# Reading a minibinder interface with a HigA antidote protein

The starting design is a 71-residue minibinder that lays two helices, joined by a loop, against an addiction module antidote protein of the HigA family from the Terrabacteria group.

Target sequence: MATSVPIRPGIAVPPGETLAEELEARGLTQRALALRIGKSSRVVNAICRGERAINADTALALESALDGLSAEFWLRLQSDYDLTVARLRARTGKAVS

Starting binder: MARAGGRAGRRRRRIRRRFRAFLERLDRRFLREKRELEAAGLASPENLEALQEILRRPAEFFLEDLERQAQ

Predicted complex (target, then binder):
């Protein structure tokens, strides 16, 4: 038994952190991005905080708004995060109940 | 006498520069997350290795995306 429970959810980094860093690097506010992609500022903020997933429609809008990063990039980040979190939960799961 | 590669060359340099900046941000994120694990008493070798693997994936995805776009 060499495997331990790896990381708490705070280490499983949501794609929204990558989005927030890209906005900062490009000098875009969350409000400006929201206007570009046709979403409310509240939705963009929730995505950046990891409280809302990036779905396909949002990923396509991000591709159009953020030159150089495809919808596939955003969806792969989201999928990788979802799987990482699911694996963490399975390892730490509710084994006793 | 126009150089056929001028526009494509500038785009490739811009994308490479963006990728290098992305890698630098990932390095800073790793150090930040590592410090948080240390402060929480969770900086086991297994957790640090897992953190490194998790943060390497976005760079791999970005590189593959760049290579696809350059085709």
């Amino acid at each position: 038994m060499a495997t331990s429970v790896p990381i708490r959810p705070g280490i499983a980094v949501p794609p929204g952190e990558t989005l927030a860093e890209e906005l900062e690097a490009r000098g875009l506010t969350q409000r400006a991005l929201a206007l570009r992609i046709g979403k409310s500022s509240r939705v963009v903020n929730a995505i950046c905080r990891g409280e809302r997933a990036i779905n396909a429609d949002t990923a396509l809008a991000l591709e159009s708004a953020l030159d150089g990063l495809s919808a596939e990039f955003w969806l792969r980040l989201q999928s990788d995060y979802d799987l990482t979190v699911a694996r963490l939960r399975a390892r730490t799961g509710k084994a006793v109940s | 006498m126009a150089r056929a590669g001028g526009r494509a060359g500038r785009r490739r340099r811009r994308i490479r520069r963006r990728f290098r900046a992305f890698l630098e941000r990932l390095d800073r994120r790793f150090l930040r997350e590592k410090r948080e694990l240390e402060a929480a008493g969770l900086a086991s070798p297994e957790n640090l290795e897992a953190l490194q693997e998790i943060l390497r994936r976005p760079a791999e995805f970005f590189l593959e995306d760049l290579e696809r776009q350059a085709q």

Binder helix 1 faces an acidic target helix bearing E17, E21 and E22. Helix 2 runs from the target's N-terminal loop, which includes I11 and V13, across the helix carrying F73, R76, L77 and D80, to the loop at G68, L69 and S70. All structures and binding effects described here come from prediction, not measurement.

Each candidate makes one substitution in the best design so far and is compared with it. Substitutions always refer to binder residues.

## Contacts with D80, I11 and S70

What does R57->L do in helix 2?

Prediction: The candidate is less likely to bind, by the model, and is set aside. Binder R57 packs against target D80 and forms a salt bridge with it. Leucine cannot pair with a carboxylate, a plausible cause, but the candidate cannot be placed reliably on the target, so its contacts are unknown.

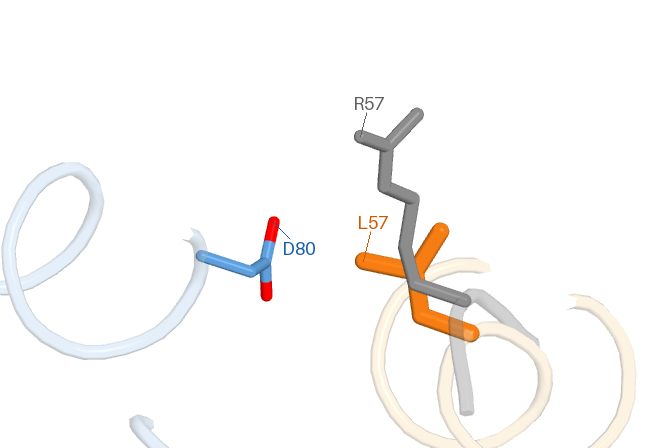
R57->L beside target D80, with the old side chain gray, the new one orange and target residues blue. The close-ups each come from a single predicted structure, whose polar contacts are dashed; some don't hold up in repeat predictions, and the text doesn't count them.

How does L37->G fare in helix 1?

Prediction: The substitution is predicted to be neutral, so L37 stays. Glycine gives up the leucine's packing on target I11. Elsewhere, binder L42 picks up target P6, and binder R68 loses its salt bridge to target E72. The L37 contact appears to be dispensable.

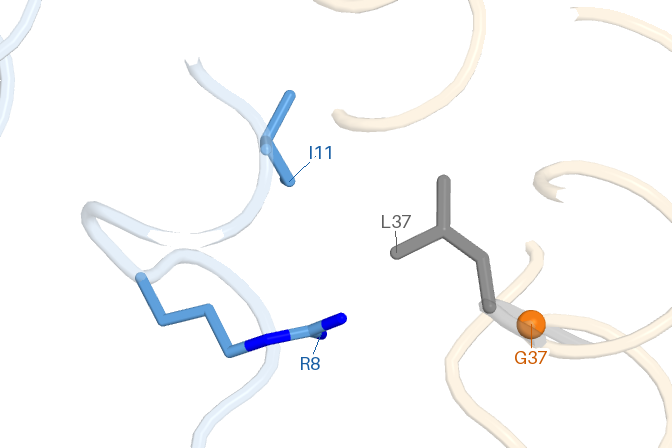
L37->G near target R8 and I11.

What follows from D65->V in helix 2?

Prediction: The candidate ranks worse and is dropped. Binder D65 hydrogen bonds to target S70, including its backbone, despite lying near the like-charged E72. Valine packs on target F73 but cannot make those bonds. The binder shifts and the salt bridges of helix 1 rearrange, suggesting that D65 helps set the pose.

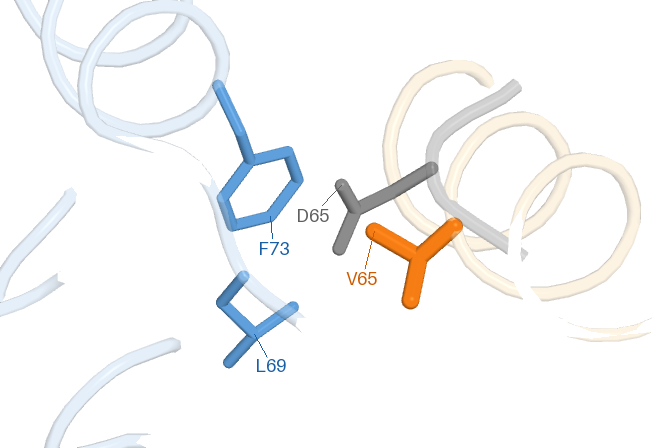
D65->V near target L69 and F73, with the old binder laid onto the new pose.

## Helix 1 opposite E17

What is the effect of E33->N?

Prediction: Predicted binding is improved, and this candidate becomes the best design so far. Binder E33 places a negative charge close to target E17. Asparagine is polar but uncharged, and here makes no consistent target contact. The gain probably comes from removing repulsion.

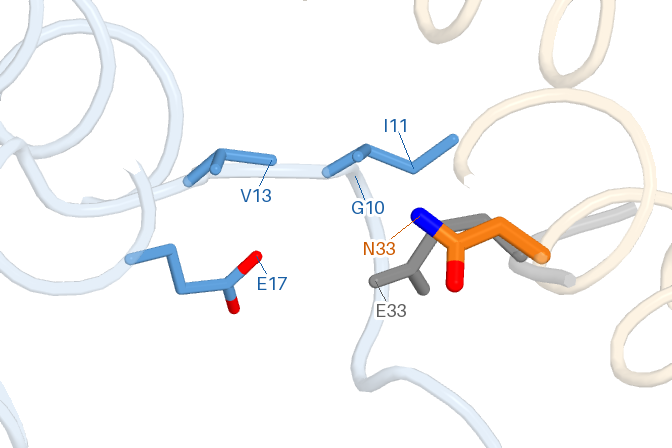
E33->N with target G10, I11, V13 and E17.

One turn away, what does R29->N do?

Prediction: It is predicted to be deleterious, and R29 is retained. In the best design so far, this arginine forms salt bridges with target E17 and E21, whereas asparagine offers only a hydrogen bond to E17. Binder R11, R14 and R18 also lose their links to target D67. A short polar side chain may cover too little of this surface to replace what arginine provides.

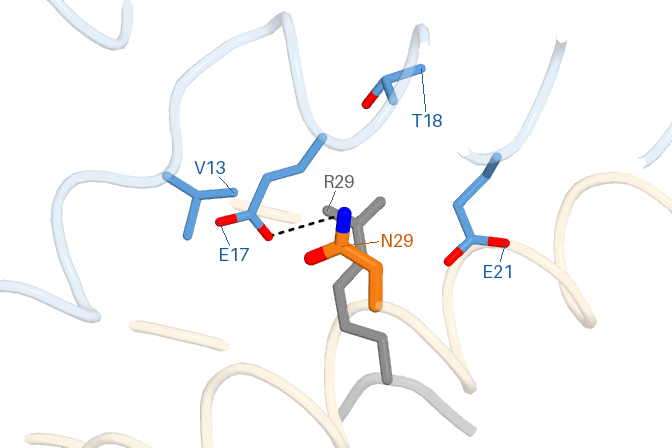
R29->N facing target V13, E17, T18 and E21.

## Helix 2 and the connecting loop

How does the complex respond to F61->V?

Prediction: The substitution is predicted to destabilize it and is not kept. Binder F61 spreads across target F73, R76, L77 and D80. Valine still touches F73, R76 and L77 but no longer reaches D80, and binder R14 loses its salt bridge to target D67. A broad ring likely fills this patch better than a small branched side chain.

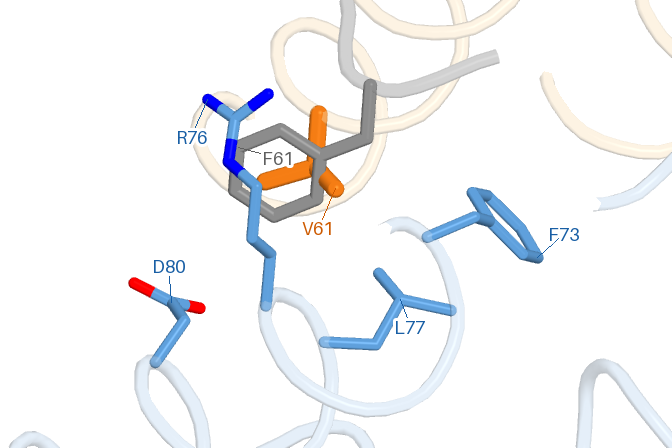
F61->V against target F73, R76, L77 and D80.

Where does A50->L rank?

Prediction: About level with the best design so far, which stands. Binder A50 has no regular partner in that design, while leucine reaches target L88. Helix 1 gains salt bridges to target E21 and E22, but binder I54 loses its packing on target V13. The added nonpolar contact brings no net advantage.

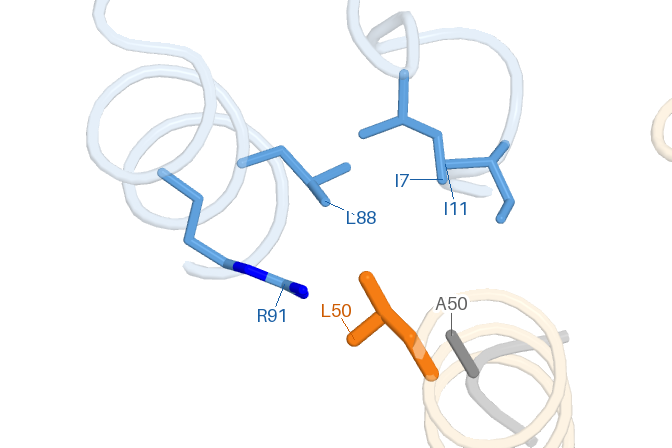
A50->L among target I7, I11, L88 and R91.

What happens with F62->V?

Prediction: Predicted binding is reduced, so the phenylalanine remains. Binder F62 rests on target L69 and F73, but valine reaches only F73. The pose shifts, and binder I54 and L55 both come away from target V13. The ring's bulk seems to help seat helix 2 well beyond its own position.

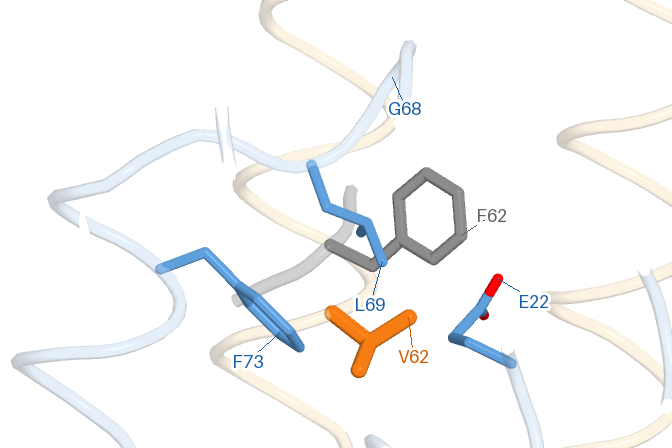
F62->V with target E22, G68, L69 and F73.

In the binder's loop, what does L42->R do?

Prediction: The candidate ranks about the same and is not adopted. Leucine packs on target P6, whereas arginine sits near the like-charged target R8. The links from binder R11, R14 and R18 to target D67 also disappear. These changes look unfavorable, so the contacts do not readily explain the result, though both regions may simply contribute little.

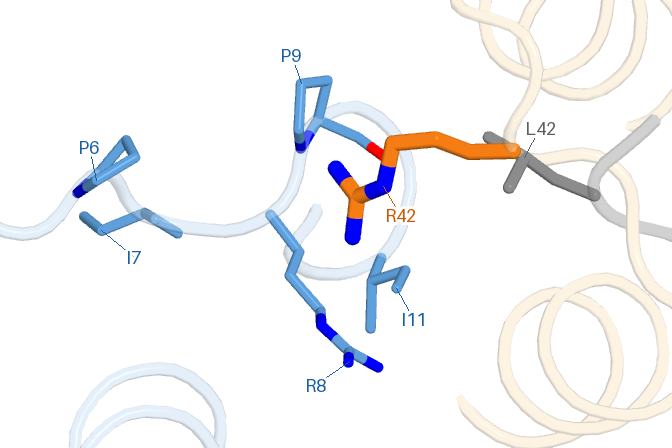
L42->R alongside target P6, I7, R8, P9 and I11.

## Around V13 and the acidic helix

What comes of P58->R in the middle of helix 2?

Prediction: The candidate is more likely to bind, by the model, and R58 joins N33 in the best design so far. Proline packs only on target L77. Arginine keeps that contact, adds packing on V13, and hydrogen bonds to T18 and to the backbone of V13 and P14. The binder's links to target D67 are lost, evidently at an affordable cost.

Arginine plausibly suits this site because its long stem can lie on nonpolar residues while its tip donates hydrogen bonds to the loop's carbonyls. Removing a proline may also favor the helix, and this candidate cannot separate the two effects.

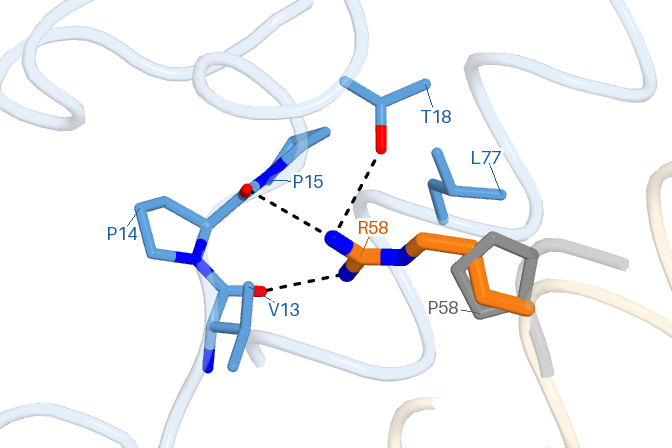
P58->R with target V13, P14, P15, T18 and L77.

Back in helix 1, how does R29->Y compare?

Prediction: Predicted binding is unchanged, and the substitution is not carried forward. Binder R29 now both packs on and forms salt bridges with target E17 and E21. Tyrosine gives up the charge pairing and packs on V13 and E17. Since asparagine fares worse than arginine while tyrosine matches it, packing seems able to stand in for charge here.

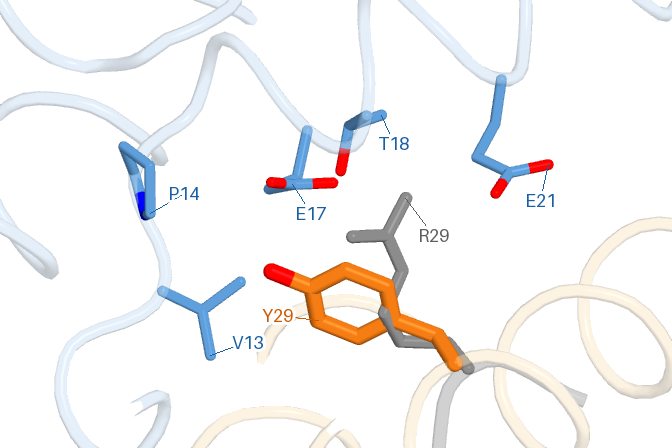
R29->Y near target V13, P14, E17, T18 and E21.

What does R25->S do to the ranking?

Prediction: The candidate ranks worse, leaving R25 in place. The arginine forms a salt bridge with target E22 and packs on A25, while serine only contacts E21. Across the interface, binder R57 also stops packing on target D80. Both reach and positive charge probably matter opposite E22.

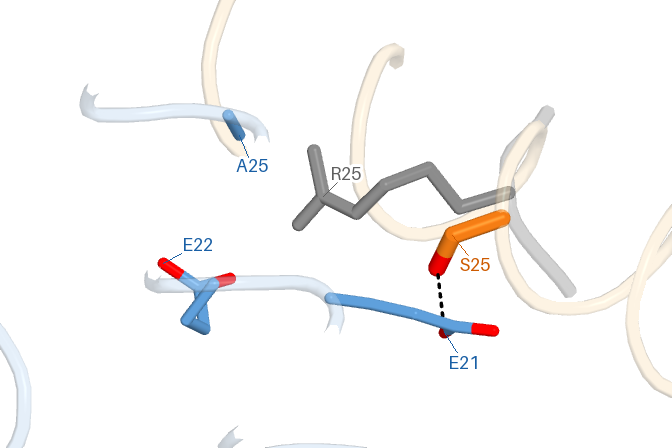
R25->S opposite target E21, E22 and A25.

What is expected of L31->E, also in helix 1?

Prediction: It is predicted to be neutral and is left out. Neither leucine nor glutamate holds a contact with the target. The new negative charge is presumably too far from the target's glutamates to repel them, unlike the one at binder position 33.

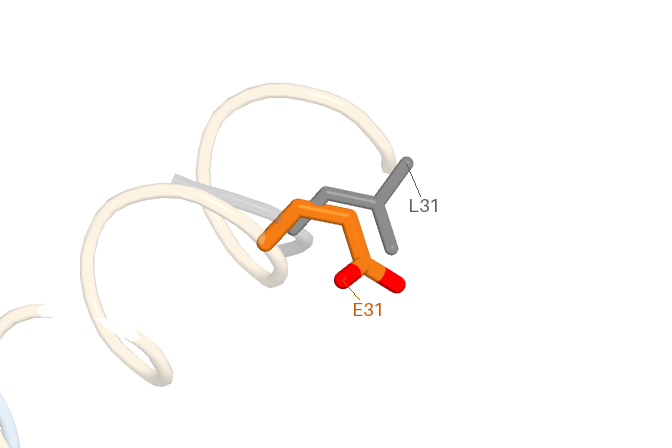
L31->E, with no target residue close enough to be drawn.

How does R29->I fare?

Prediction: The candidate ranks far better and becomes the best design so far, carrying I29, N33 and R58. Isoleucine loses the arginine's salt bridges to target E17 and E21 but still packs on both, since glutamate has a nonpolar stem beneath its charged tip. Binder R28 takes up a salt bridge with E21, R25 packs on E21, and F22 gains packing on target F73. Binder N47 loses touch with target I11.

A compact nonpolar side chain may fit these stems closely while leaving the charges to neighboring arginines. That reading fits the other variants: asparagine offers little nonpolar surface, and tyrosine packs but misses E21. The contacts alone do not fully explain so large a gain.

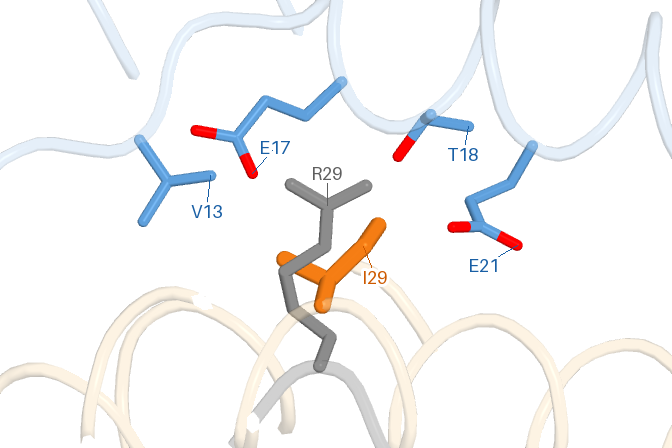
R29->I facing target V13, E17, T18 and E21.

## The flanks of the interface

Near the end of helix 2, what is the effect of R68->A?

Prediction: Predicted binding holds about level, and R68 stays. The arginine forms a salt bridge with target E72 but also lies near the positive target R76. Alanine does neither, so an attraction and a repulsion may be lost together with little net effect.

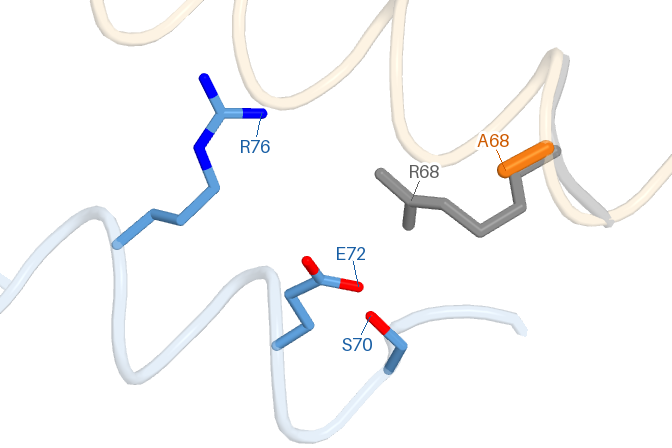
R68->A near target S70, E72 and R76.

What about R18->D in helix 1?

Prediction: The charge reversal is predicted to be neutral and is not kept. In the best design so far, binder R18 only grazes target G68, and aspartate finds no lasting partner. The position seems too loosely engaged for its charge to matter.

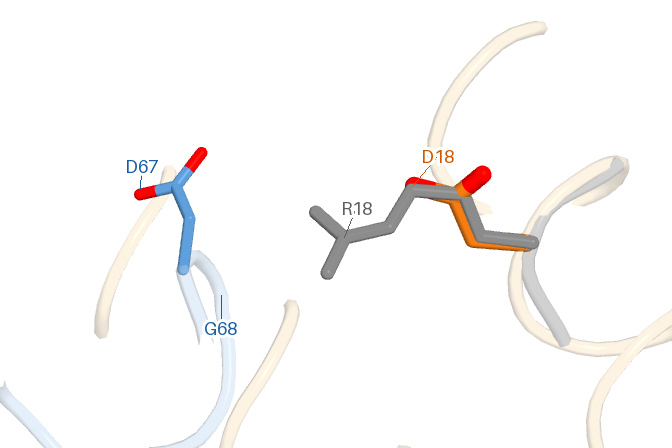
R18->D near target D67 and G68.

What does I54->Y do in helix 2?

Prediction: The candidate ranks about the same, so isoleucine is retained. Binder I54 packs on target I11 and V13. Tyrosine leaves I11, packs on A12, V13 and T84, and hydrogen bonds to the V13 backbone. Binder L37 also moves from target I11 to G10, while I29 gains V13 and N47 regains I11. The richer contacts yield no predicted benefit, perhaps because they largely replace adequate packing.

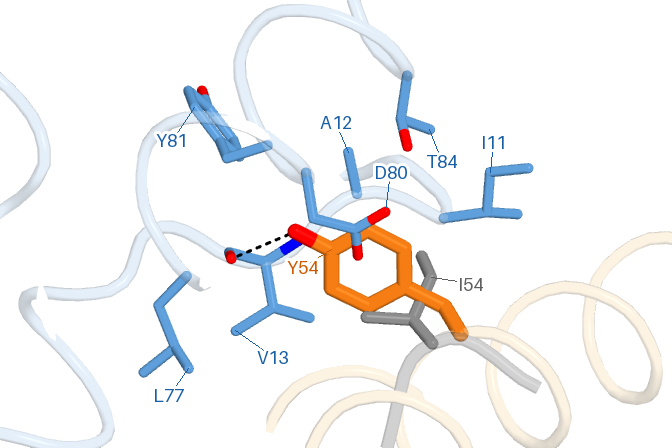
I54->Y among target I11, A12, V13, L77, D80, Y81 and T84.

One turn along, how does R57->Y compare?

Prediction: The substitution is predicted to be deleterious and is rejected. Tyrosine loses both the arginine's salt bridge and its packing with target D80, and settles on no other partner. Binder R28 gains packing on target E21, without making up the difference. Leucine also ranks worse here, which points to a need for positive charge opposite D80.

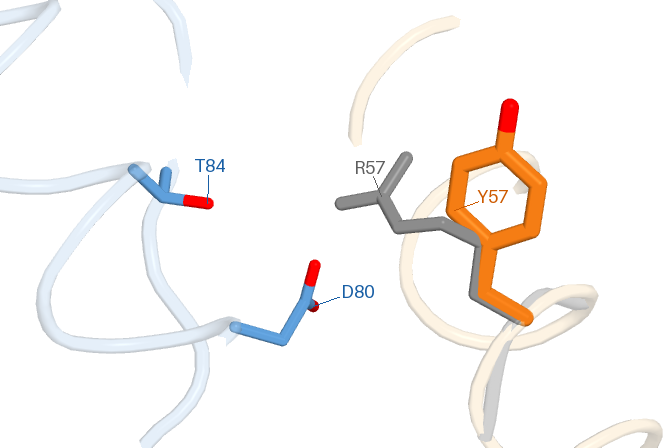
R57->Y beside target D80 and T84.

## The resulting complex

The best design overall carries R29->I + E33->N + P58->R. It ranks far better than the starting design, and its interface is predicted with confidence. In this model, binder N33 hydrogen bonds to target E17, and binder R32 forms salt bridges with E17 and E21.

Final binder: MARAGGRAGRRRRRIRRRFRAFLERLDRIFLRNKRELEAAGLASPENLEALQEILRRRAEFFLEDLERQAQ

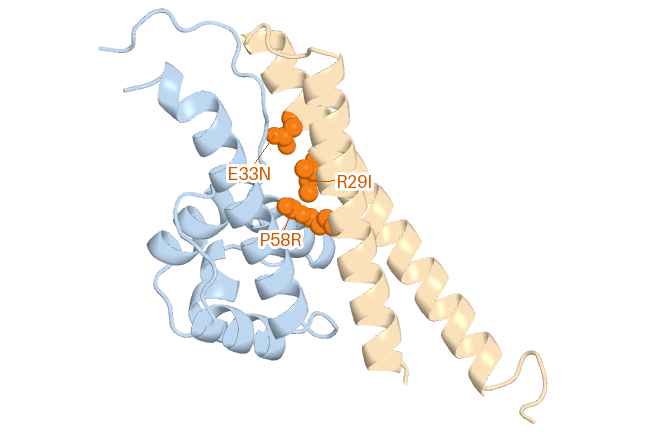
The whole final complex, with the target pale blue, the binder pale orange and the side chains that differ from the start as orange spheres.

## What this target wants from a binder

Along the target's acidic helix, the predictions favor a compact nonpolar residue surrounded by positive and neutral polar ones. Binder I29 lies on E17 and E21, R25 pairs with E22, and uncharged N33 sits beside E17. Arginines at 28 and 32 also meet these glutamates, though neither is tested by substitution.

On binder helix 2, they favor large rings at 61 and 62 over the target surface formed by L69, F73 and L77. They also favor an arginine at 57 for target D80, an arginine at 58 to reach T18 and the backbone of V13 and P14, and a hydrogen-bonding side chain such as aspartate at 65 for S70.

By the same predictions, a binder should avoid negative charge at 33, short polar side chains at 25 or 29, uncharged replacements at 57, and valine at 61, 62 or 65. Binder positions 18, 31, 37, 42, 50, 54 and 68 each tolerate the one substitution tried, and added contacts at 50 and 54 bring no predicted gain.